Engineer: This site on tRNA sulfurtransferase, from unclassified Porticoccaceae, mixes exposed hydrophobic side chains with charged ones. How does an antibody Fv cover the greasy parts without leaving polar groups buried and unpaired?

The target is MASIETITQPQAEDIILDIRHPDETEQRPLIWTGNKIICLPFFQIVKHVNELDRRQSYLLYCEKGIMSRLHADSMQKSGFEKIAVFIPLP

The starting Fv is VH: QVQLVQSGAEVKKPGSSVKVSCKASGGNSDFPHVSWVRQAPGQGLEWMGGILKILGLTNYAQKFQGRVTITADESTSTAYMELSSLRSEDTAVYYCARGKLDDAPFVMSVWGQGTTVTVSS VL: QSVLTQPPSVSEAPRQRVTISCSGSSSNPKRLYVNWYQQLPGKAPKLLIYYNDPHPSGVSDRFSGSKSGTSASLAISGLQSEDEADYYCAATPSDSIISVFGGGTQLTVL

The predicted pose of the binder on its target:
Amino acid sequence: MASIETITQPQAEDIILDIRHPDETEQRPLIWTGNKIICLPFFQIVKHVNELDRRQSYLLYCEKGIMSRLHADSMQKSGFEKIAVFIPLP
Amino acid sequence: QVQLVQSGAEVKKPGSSVKVSCKASGGNSDFPHVSWVRQAPGQGLEWMGGILKILGLTNYAQKFQGRVTITADESTSTAYMELSSLRSEDTAVYYCARGKLDDAPFVMSVWGQGTTVTVSS
Amino acid sequence: QSVLTQPPSVSEAPRQRVTISCSGSSSNPKRLYVNWYQQLPGKAPKLLIYYNDPHPSGVSDRFSGSKSGTSASLAISGLQSEDEADYYCAATPSDSIISVFGGGTQLTVL
């Protein structure tokens, strides 16, 4: 299995998927400029994954990266070409 | 559709060890984690620990630290829980449980039938 | 580690609504999620509510969860005799498989 890369500095074309529970997103919004951010809670990913472009670069975000790695691995196996985990530097 | 089938009941002596198996069948190939939960007669549920397979990470409840070992074999879709230095208070039903990617991958969405372990002198 | 307190028992008449509380003494409640499980006599537990509010497909909308501060609640509306069971809350830290169960609540439908 190809390992999922960790990205600390997104490229301009990267789309950030914030996959956190809505309560976390509401309490601690991801403050990041320069990239499109789409909120797609982890428990909704499987239902909506076919609405995403498999050729687009996606960076999955959650605070510890654990849920993100699980879903990034699953999406990579489903044919997403450019997928990684986003962990911003402090 | 995913089913978890556990190994059969066991009778053990104090001081020995028990190893309970949990085999997944059916469902898709996603296997996010397996947890082990026990329930002594007339008592509540008690989380013992779990393994997150994608990262190779294992977590144990503090109460069981040093006595429990949780492992998984991806080639057979089987998880194991081994509890050593058994005491009479370890008499319980032992459950395995796992998450499902499409719902709550890190909680206990699917449960095995339970394995009764009796520790008697 | 959190200590979760549930009432040992609750009861309510059929077709009414009951609420089961789950109170934590955790020092960091904003990173904890509450899951709810139903256990029928002699059966393995069943997940009703995960991460405070959502429920798996196949779980009735009569079951609802909420969380405020250090307290969480499971509400069951339109009570039926089949709802007689033990109910457990469990706290799970964000982005973690760790789970800590409450002591359980026995529901009686009178």
């Amino acid at each position: 299995m190809a390992s999922i890369e960790t990205i600390t500095q997104p490229q301009a074309e990267d789309i950030i998927l914030d996959i956190r529970h809505p309560d976390e997103t509401e309490q601690r919004p991801l403050i990041w400029t320069g990239n499109k951010i789409i909120c797609l809670p982890f428990f909704q990913i499987v239902k909506h994954v076919n609405e995403l472009d498999r050729r687009q670069s996606y960076l999955l975000y959650c605070e510890k990266g654990i849920m993100s790695r699980l879903h990034a691995d699953s999406m990579q196996k489903s044919g997403f070409e450019k997928i990684a985990v986003f962990i911003p530097l402090p | 559709q995913v089913q978890l089938v556990q190994s059969g009941a066991e009778v053990k002596k104090p001081g020995s060890s028990v190893k309970v198996s949990c085999k997944a069948s059916g469902g898709n190939s996603d296997f996010p984690h397996v947890s082990w939960v026990r329930q002594a007669p007339g008592q509540g549920l008690e989380w013992m620990g779990g393994i997150l397979k994608i990262l190779g990470l294992t977590n144990y409840a503090q109460k069981f630290q040093g006595r429990v070992t949780i492992t998984a074999d991806e080639s057979t879709s089987t998880a194991y829980m081994e509890l050593s230095s058994l005491r009479s208070e370890d008499t319980a039903v032992y459950y395995c449980a796992r998450g499902k990617l499409d719902d709550a991958p890190f909680v206990m969405s699917v449960w095995g039938q339970g394995t009764t372990v009796t520790v008697s002198s | 580690q959190s200590v979760l307190t549930q009432p040992p028992s609750v009861s309510e008449a059929p077709r009414q609504r009951v609420t089961i509380s789950c109170s934590g003494s955790s020092s960091n409640p904003k990173r904890l999620y509450v899951n709810w499980y139903q256990q029928l006599p002699g059966k393995a537990p069943k997940l009703l509510i995960y991460y405070n509010d959502p429920h798996p497909s196949g779980v009735s909308d009569r079951f609802s969860g909420s969380k405020s501060g250090t307290s969480a609640s499971l509400a069951i509306s339109g009570l039926q005799s089949e709802d007689e069971a033990d109910y457990y809350c469990a706290a799970t830290p964000s982005d973690s498989i760790i789970s800590v169960f409450g002591g359980g609540t026995q529901l009686t439908v009178l």

Analyst: The structures and binding changes here are all computed predictions, not measurements. Numbering is sequential along each chain, not by an antibody scheme. Binder residues are called heavy or light; the rest are the target's.

Engineer: Heavy L55 rests on target I66 and R69, and heavy D103 grazes F42 and F43. Which binds more strongly, heavy L55W/D103F or our starting template?

Analyst: The template is predicted to. The mutant cannot be placed reliably, so contacts offer no explanation.

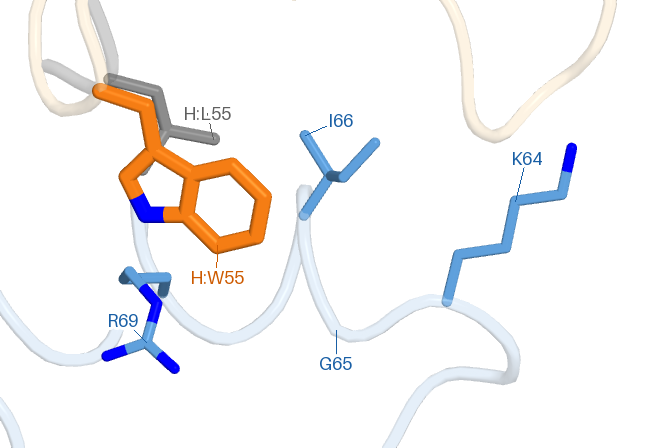
Heavy L55W near target I66 and R69, with the old side chain gray, the new one orange and target residues blue. In every panel, a dashed line is a polar contact in that particular model; only those that persist from model to model count as bonds in the text.

Engineer: Light Y33 lies against H21 and E24, hydrogen bonding to the latter. Does heavy L55I with light Y33F bind more poorly or more strongly?

Analyst: More strongly, by prediction, so it becomes the template. Light F33 keeps both neighbors, heavy I55 keeps I66, and heavy I54 picks up R69. The hydroxyl seems dispensable, though either mutation could supply the gain.

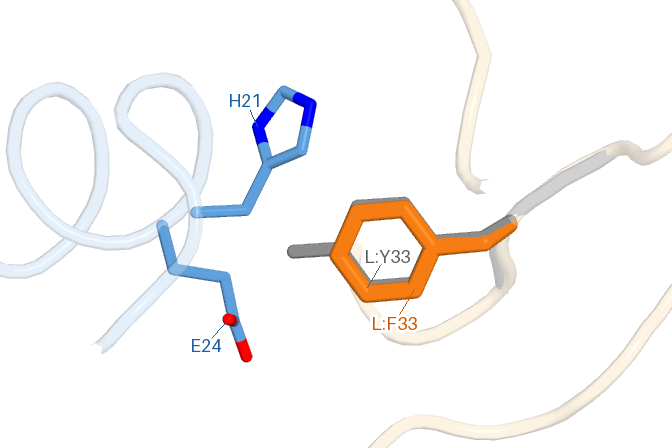
Light Y33F beside target H21 and E24.

Engineer: Heavy I54 meets R69 and D73, and heavy I55 meets I66. Is heavy I54V/I55F a gain, loss or wash?

Analyst: A predicted loss. Heavy V54 shifts to L70, heavy F55 spans I66, R69 and L70, and light D95 loses hydrogen bonds to the K64 and I66 backbone. The new packing may pull that aspartate out of position.

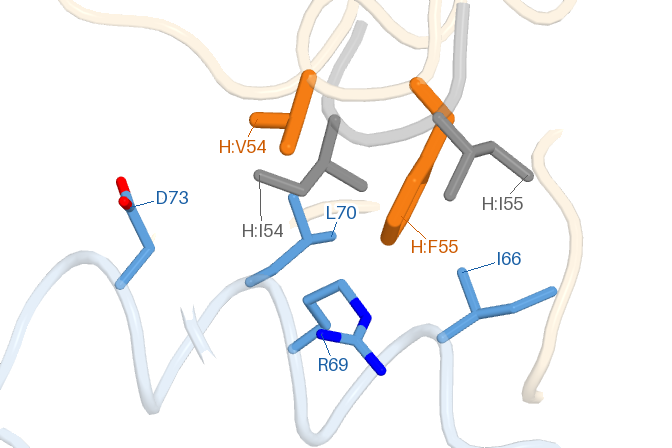
Heavy I54V/I55F with target I66, R69, L70 and D73.

Engineer: Heavy L101 leans on L70 and H71, while light D95 bonds to the backbone of K64, I66 and M67. What does heavy L101I with light D95I do?

Analyst: It greatly loosens the modelled interaction, leaving no dependable placement. Isoleucine's side chain cannot accept hydrogen bonds, so I suspect the lost carboxylate, though the heavy mutation may contribute.

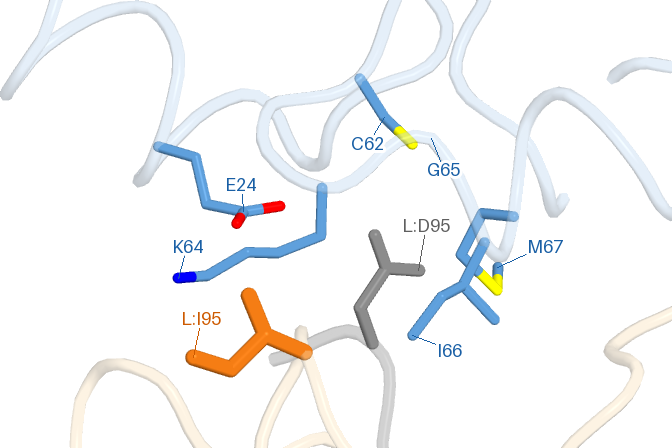
Light D95I near target K64, G65, I66 and M67.

Engineer: Heavy D30 skims K77, and light S94 hydrogen bonds to E24. Does heavy D30R with light S94L hurt binding?

Analyst: Yes, predicted binding weakens. Heavy R30 finds no stable partner, light L94 touches E24 without bonding, and light D95 loses its I66 and M67 backbone bonds. The leucine contact probably fails to repay those polar losses.

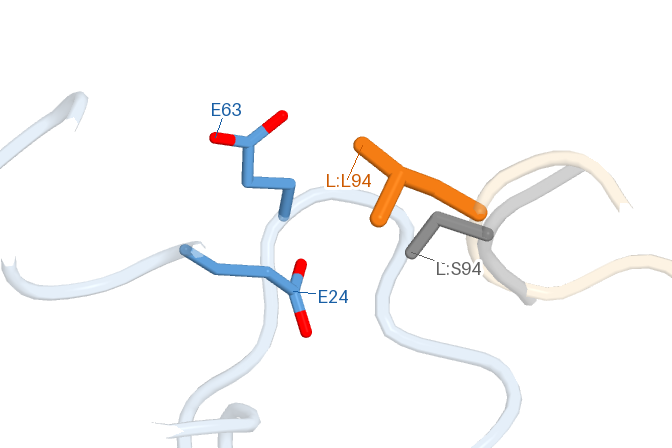
Light S94L with target E24 and E63.

Engineer: Light F33 covers H21 and E24, and heavy D103 still grazes F42 and F43. Does heavy D103F with light F33Q bind more tightly or more loosely?

Analyst: Far more loosely, as computed. Light Q33 only brushes H21, and heavy F103 hardly reaches F42 and M67. The mutant seems to surrender a well-seated ring for one that buries little.

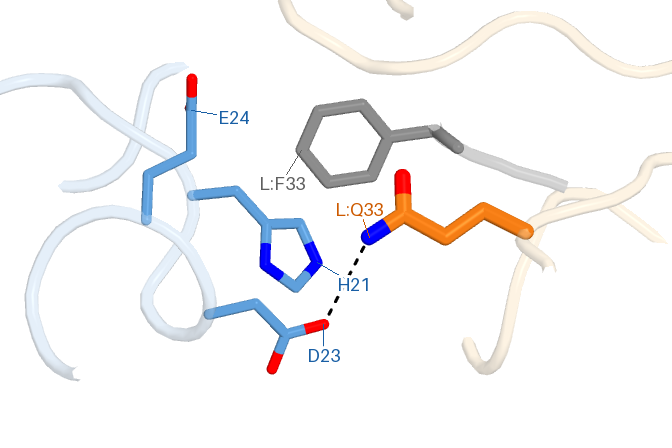
Light F33Q beside target H21, D23 and E24.

Engineer: Light K30 just reaches Q27 and R28, and light D95 holds the backbone around K64. How does light K30G/D95H rank against the template?

Analyst: The template is predicted to bind much more strongly. Light G30 stays marginal, while light H95 touches K64 without the backbone bonds. A mostly neutral ring is probably a poor substitute for a carboxylate facing several amides.

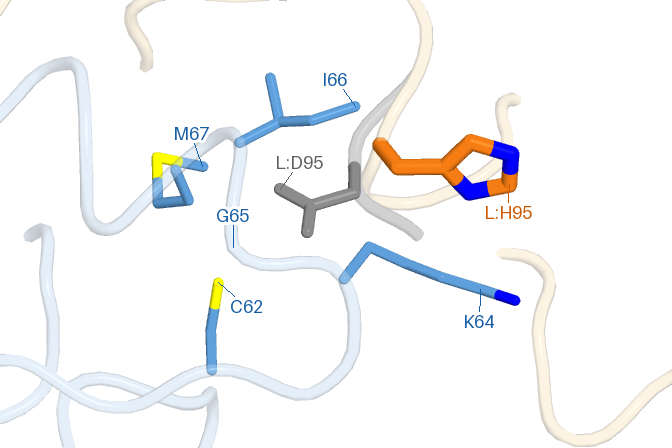
Light D95H with target C62, K64, G65, I66 and M67.

Engineer: Heavy I55 sits on I66, and light D53 brushes H21. Is heavy I55W with light D53S a poorer binder or a better one?

Analyst: Much poorer, by prediction. Heavy W55 adds R69, light S53 has no lasting contact, and light D95 trades its K64 and I66 backbone bonds for a K64 salt bridge. As with phenylalanine, bulk at heavy 55 may displace that network.

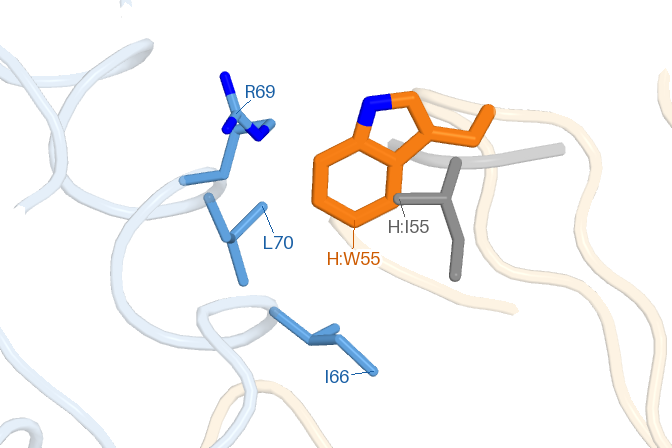
Heavy I55W near target I66, R69 and L70.

Engineer: Heavy P32 rests on L70, and light P54 on F43. Heavy P32Y with light P54E: gain, loss or wash?

Analyst: A large predicted loss, with no trustworthy bound arrangement. Removing prolines could alter loop shapes as well as nonpolar contacts, but that is conjecture.

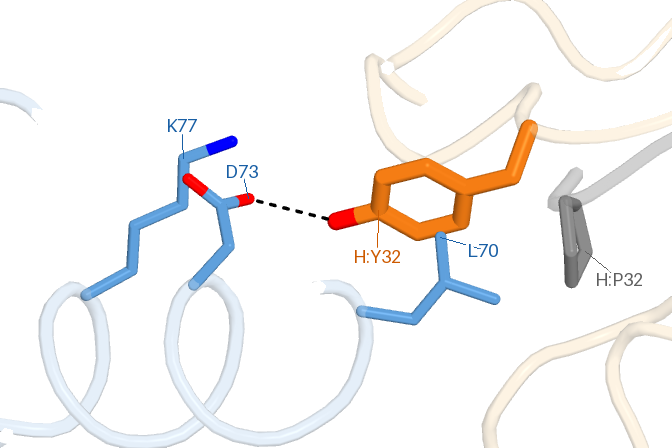
Heavy P32Y near target L70, D73 and K77.

Engineer: Light R31 forms a salt bridge with E63 and lies against the like-charged R28; light D53 brushes H21. What does light R31K/D53E do?

Analyst: It loosens the predicted interaction. Light K31 only skims D23 and Q27, light E53 holds nothing steadily, and light N52 loses its bond to D23. Although both charges are conserved, reaching E63 may take arginine's longer, broader side chain.

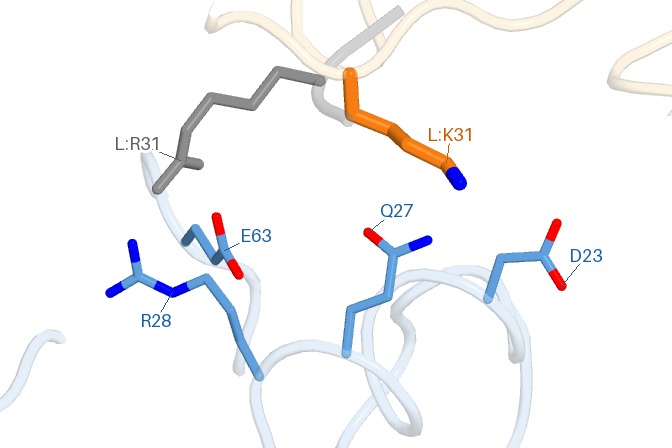
Light R31K with target D23, Q27, R28 and E63.

Engineer: Light Y50, in the framework, meets F43, and light S94 bonds to E24. Does light Y50W/S94G hurt?

Analyst: Yes, predicted binding falls sharply. Light W50 reaches both F42 and F43, but light G94 lets go of E24, heavy P105 loses F42, and heavy F106 loses I66. The larger ring may crowd the heavy CDR3 loop, or glycine may slacken its own loop.

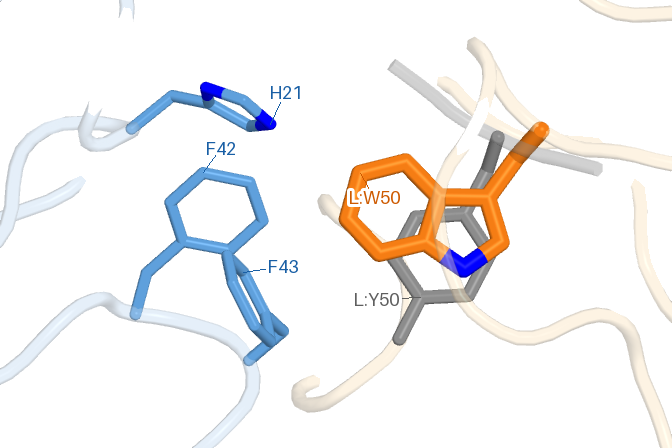
Light Y50W beside target H21, F42 and F43.

Engineer: With heavy P32 on L70 and light F33 on H21 and E24, is heavy P32Y with light F33Y tighter or looser?

Analyst: Much looser, as modelled. Heavy Y32 merely grazes L70 and S74, light Y33 meets H21 and D23, and heavy P105 loses L70. The starting design accommodates light Y33, so I suspect heavy P32Y, although it never appears alone.

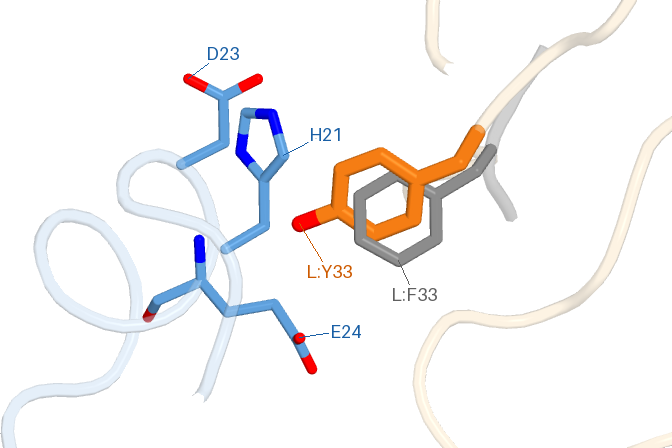
Light F33Y with target H21, D23 and E24.

Engineer: Heavy D102 touches V46, and light D95 bonds to the K64, I66 and M67 backbone. Which is stronger, heavy D102R with light D95E or the template?

Analyst: The mutant is predicted to be stronger and becomes the template. Heavy R102 keeps V46, while light E95 extends the backbone bonding to E63 and G65. A longer reach for the carboxylate may help, as may arginine's aliphatic stem against valine.

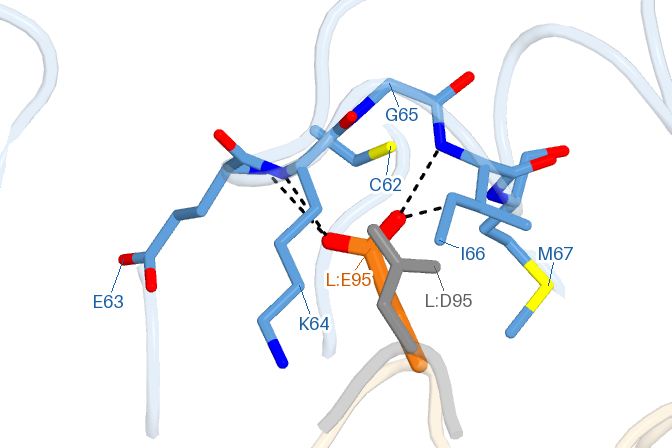
Light D95E along target residues C62 through M67.

Engineer: Heavy P105 now lies on M67 and L70, and light K30 on Q27. Does heavy P105F with light K30L bind worse or better?

Analyst: Far worse, by prediction. Heavy F105 keeps the same partners, light L30 leaves Q27, and heavy F106 loses I66. Proline may shape the loop that presents its aromatic neighbor, though losing the lysine could also matter.

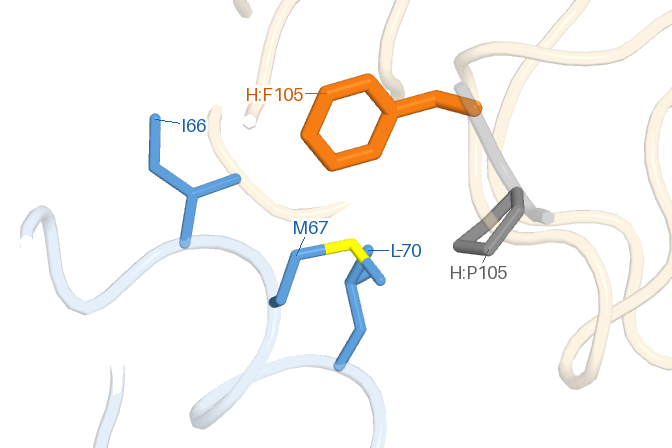
Heavy P105F beside target I66, M67 and L70.

Engineer: Light S94 bonds to E24 and, through its backbone, to K64; light E95 bonds along the backbone from E63 to M67. Light S94F/E95D: gain, loss or wash?

Analyst: A predicted gain, making it the template. Light F94 lies across E24 and Q27 and keeps the K64 bond, while light D95 bonds from K64 to M67. Heavy L52 and heavy L57 also gain L70 and I66 respectively. The flat ring may cover the carbon stems of E24 and Q27 better than leucine can, but its effect is not isolated.

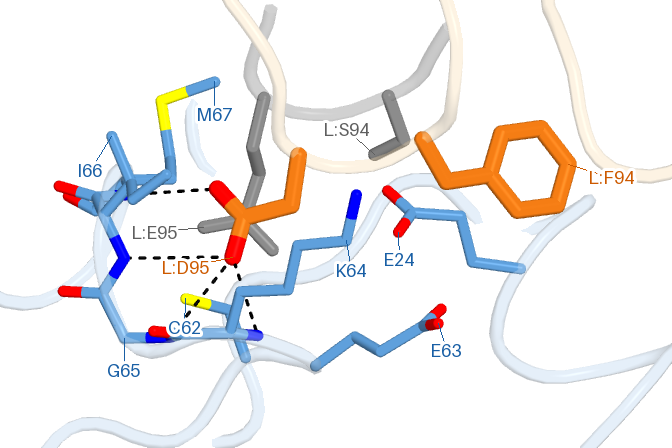
Light S94F/E95D with target E24 and C62 through M67.

Engineer: Heavy D103 remains at the fringe of F42 and F43, and light D95 holds that backbone stretch. What does heavy D103K with light D95Y do?

Analyst: It greatly weakens the computed interaction, and no reliable complex emerges. This fits a need for an acid at light 95, though the heavy chain's charge reversal may contribute.

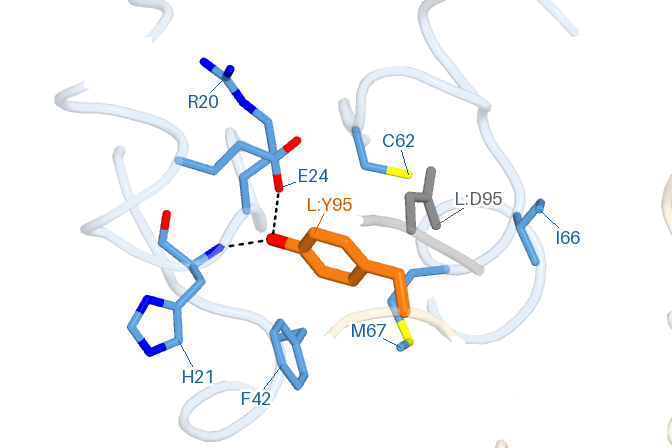
Light D95Y near target C62, I66 and M67.

Engineer: Light F33 covers H21 and E24, and light F94 covers E24 and Q27. Does light F33T/F94I hurt binding?

Analyst: Yes, severely, according to the prediction. The placement is too uncertain to read contacts, but smaller, branched side chains may be unable to replace the rings around E24.

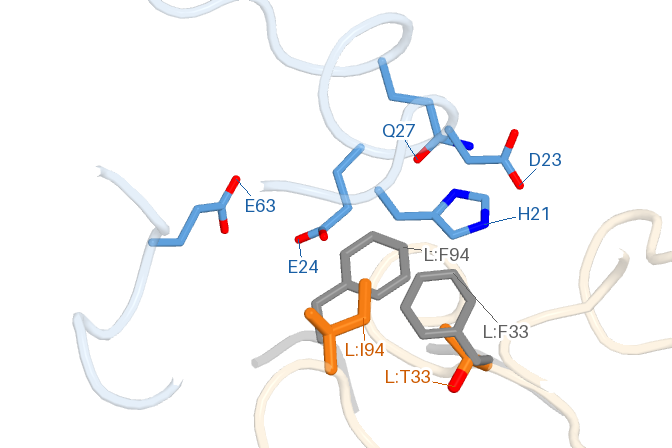
Light F33T/F94I near target H21, E24 and Q27.

Engineer: Which design comes out best overall?

Analyst: The one carrying heavy L55I/D102R and light Y33F/S94F. It is predicted to bind far better than the start, with a confidently modelled interface.

Its sequence is VH: QVQLVQSGAEVKKPGSSVKVSCKASGGNSDFPHVSWVRQAPGQGLEWMGGILKIIGLTNYAQKFQGRVTITADESTSTAYMELSSLRSEDTAVYYCARGKLRDAPFVMSVWGQGTTVTVSS VL: QSVLTQPPSVSEAPRQRVTISCSGSSSNPKRLFVNWYQQLPGKAPKLLIYYNDPHPSGVSDRFSGSKSGTSASLAISGLQSEDEADYYCAATPFDSIISVFGGGTQLTVL

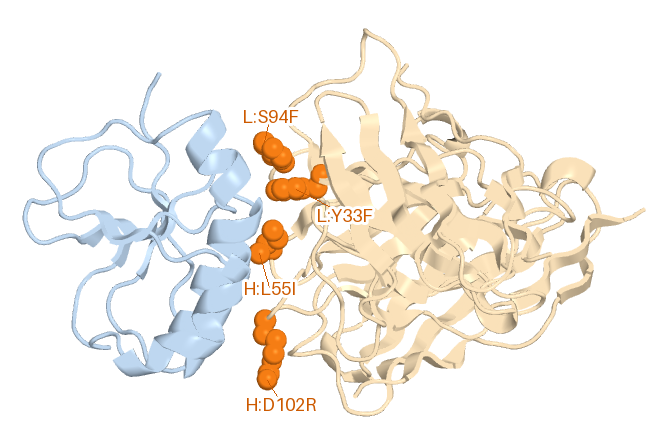
The whole final complex, with the target pale blue, the binder pale orange and side chains that differ from the start as orange spheres.

Engineer: What does this target want from a binder?

Analyst: The predictions favor a carboxylate at light 95, aspartate or glutamate, facing the target backbone from K64 to M67. They favor hydrophobic cover over I66, M67 and L70 from heavy P32, P105 and F106 and the aliphatic heavy L52, I55, L57 and L101, with heavy R102 against V46. Phenylalanines at light 33 and 94 suit the surface around H21, E24 and Q27. Light Y51 adds a ring against H21 and F42, light R31 pairs with E63, and light N52 bonds to D23.

They disfavor mutants that remove the acid at light 95, put an aromatic at heavy 55, replace the contacting prolines, shorten light R31 or take the ring from light 33. Because the mutations come in pairs, these preferences are inferences. Extra contact from a larger side chain tends not to pay when the backbone bonds or neighboring packing give way.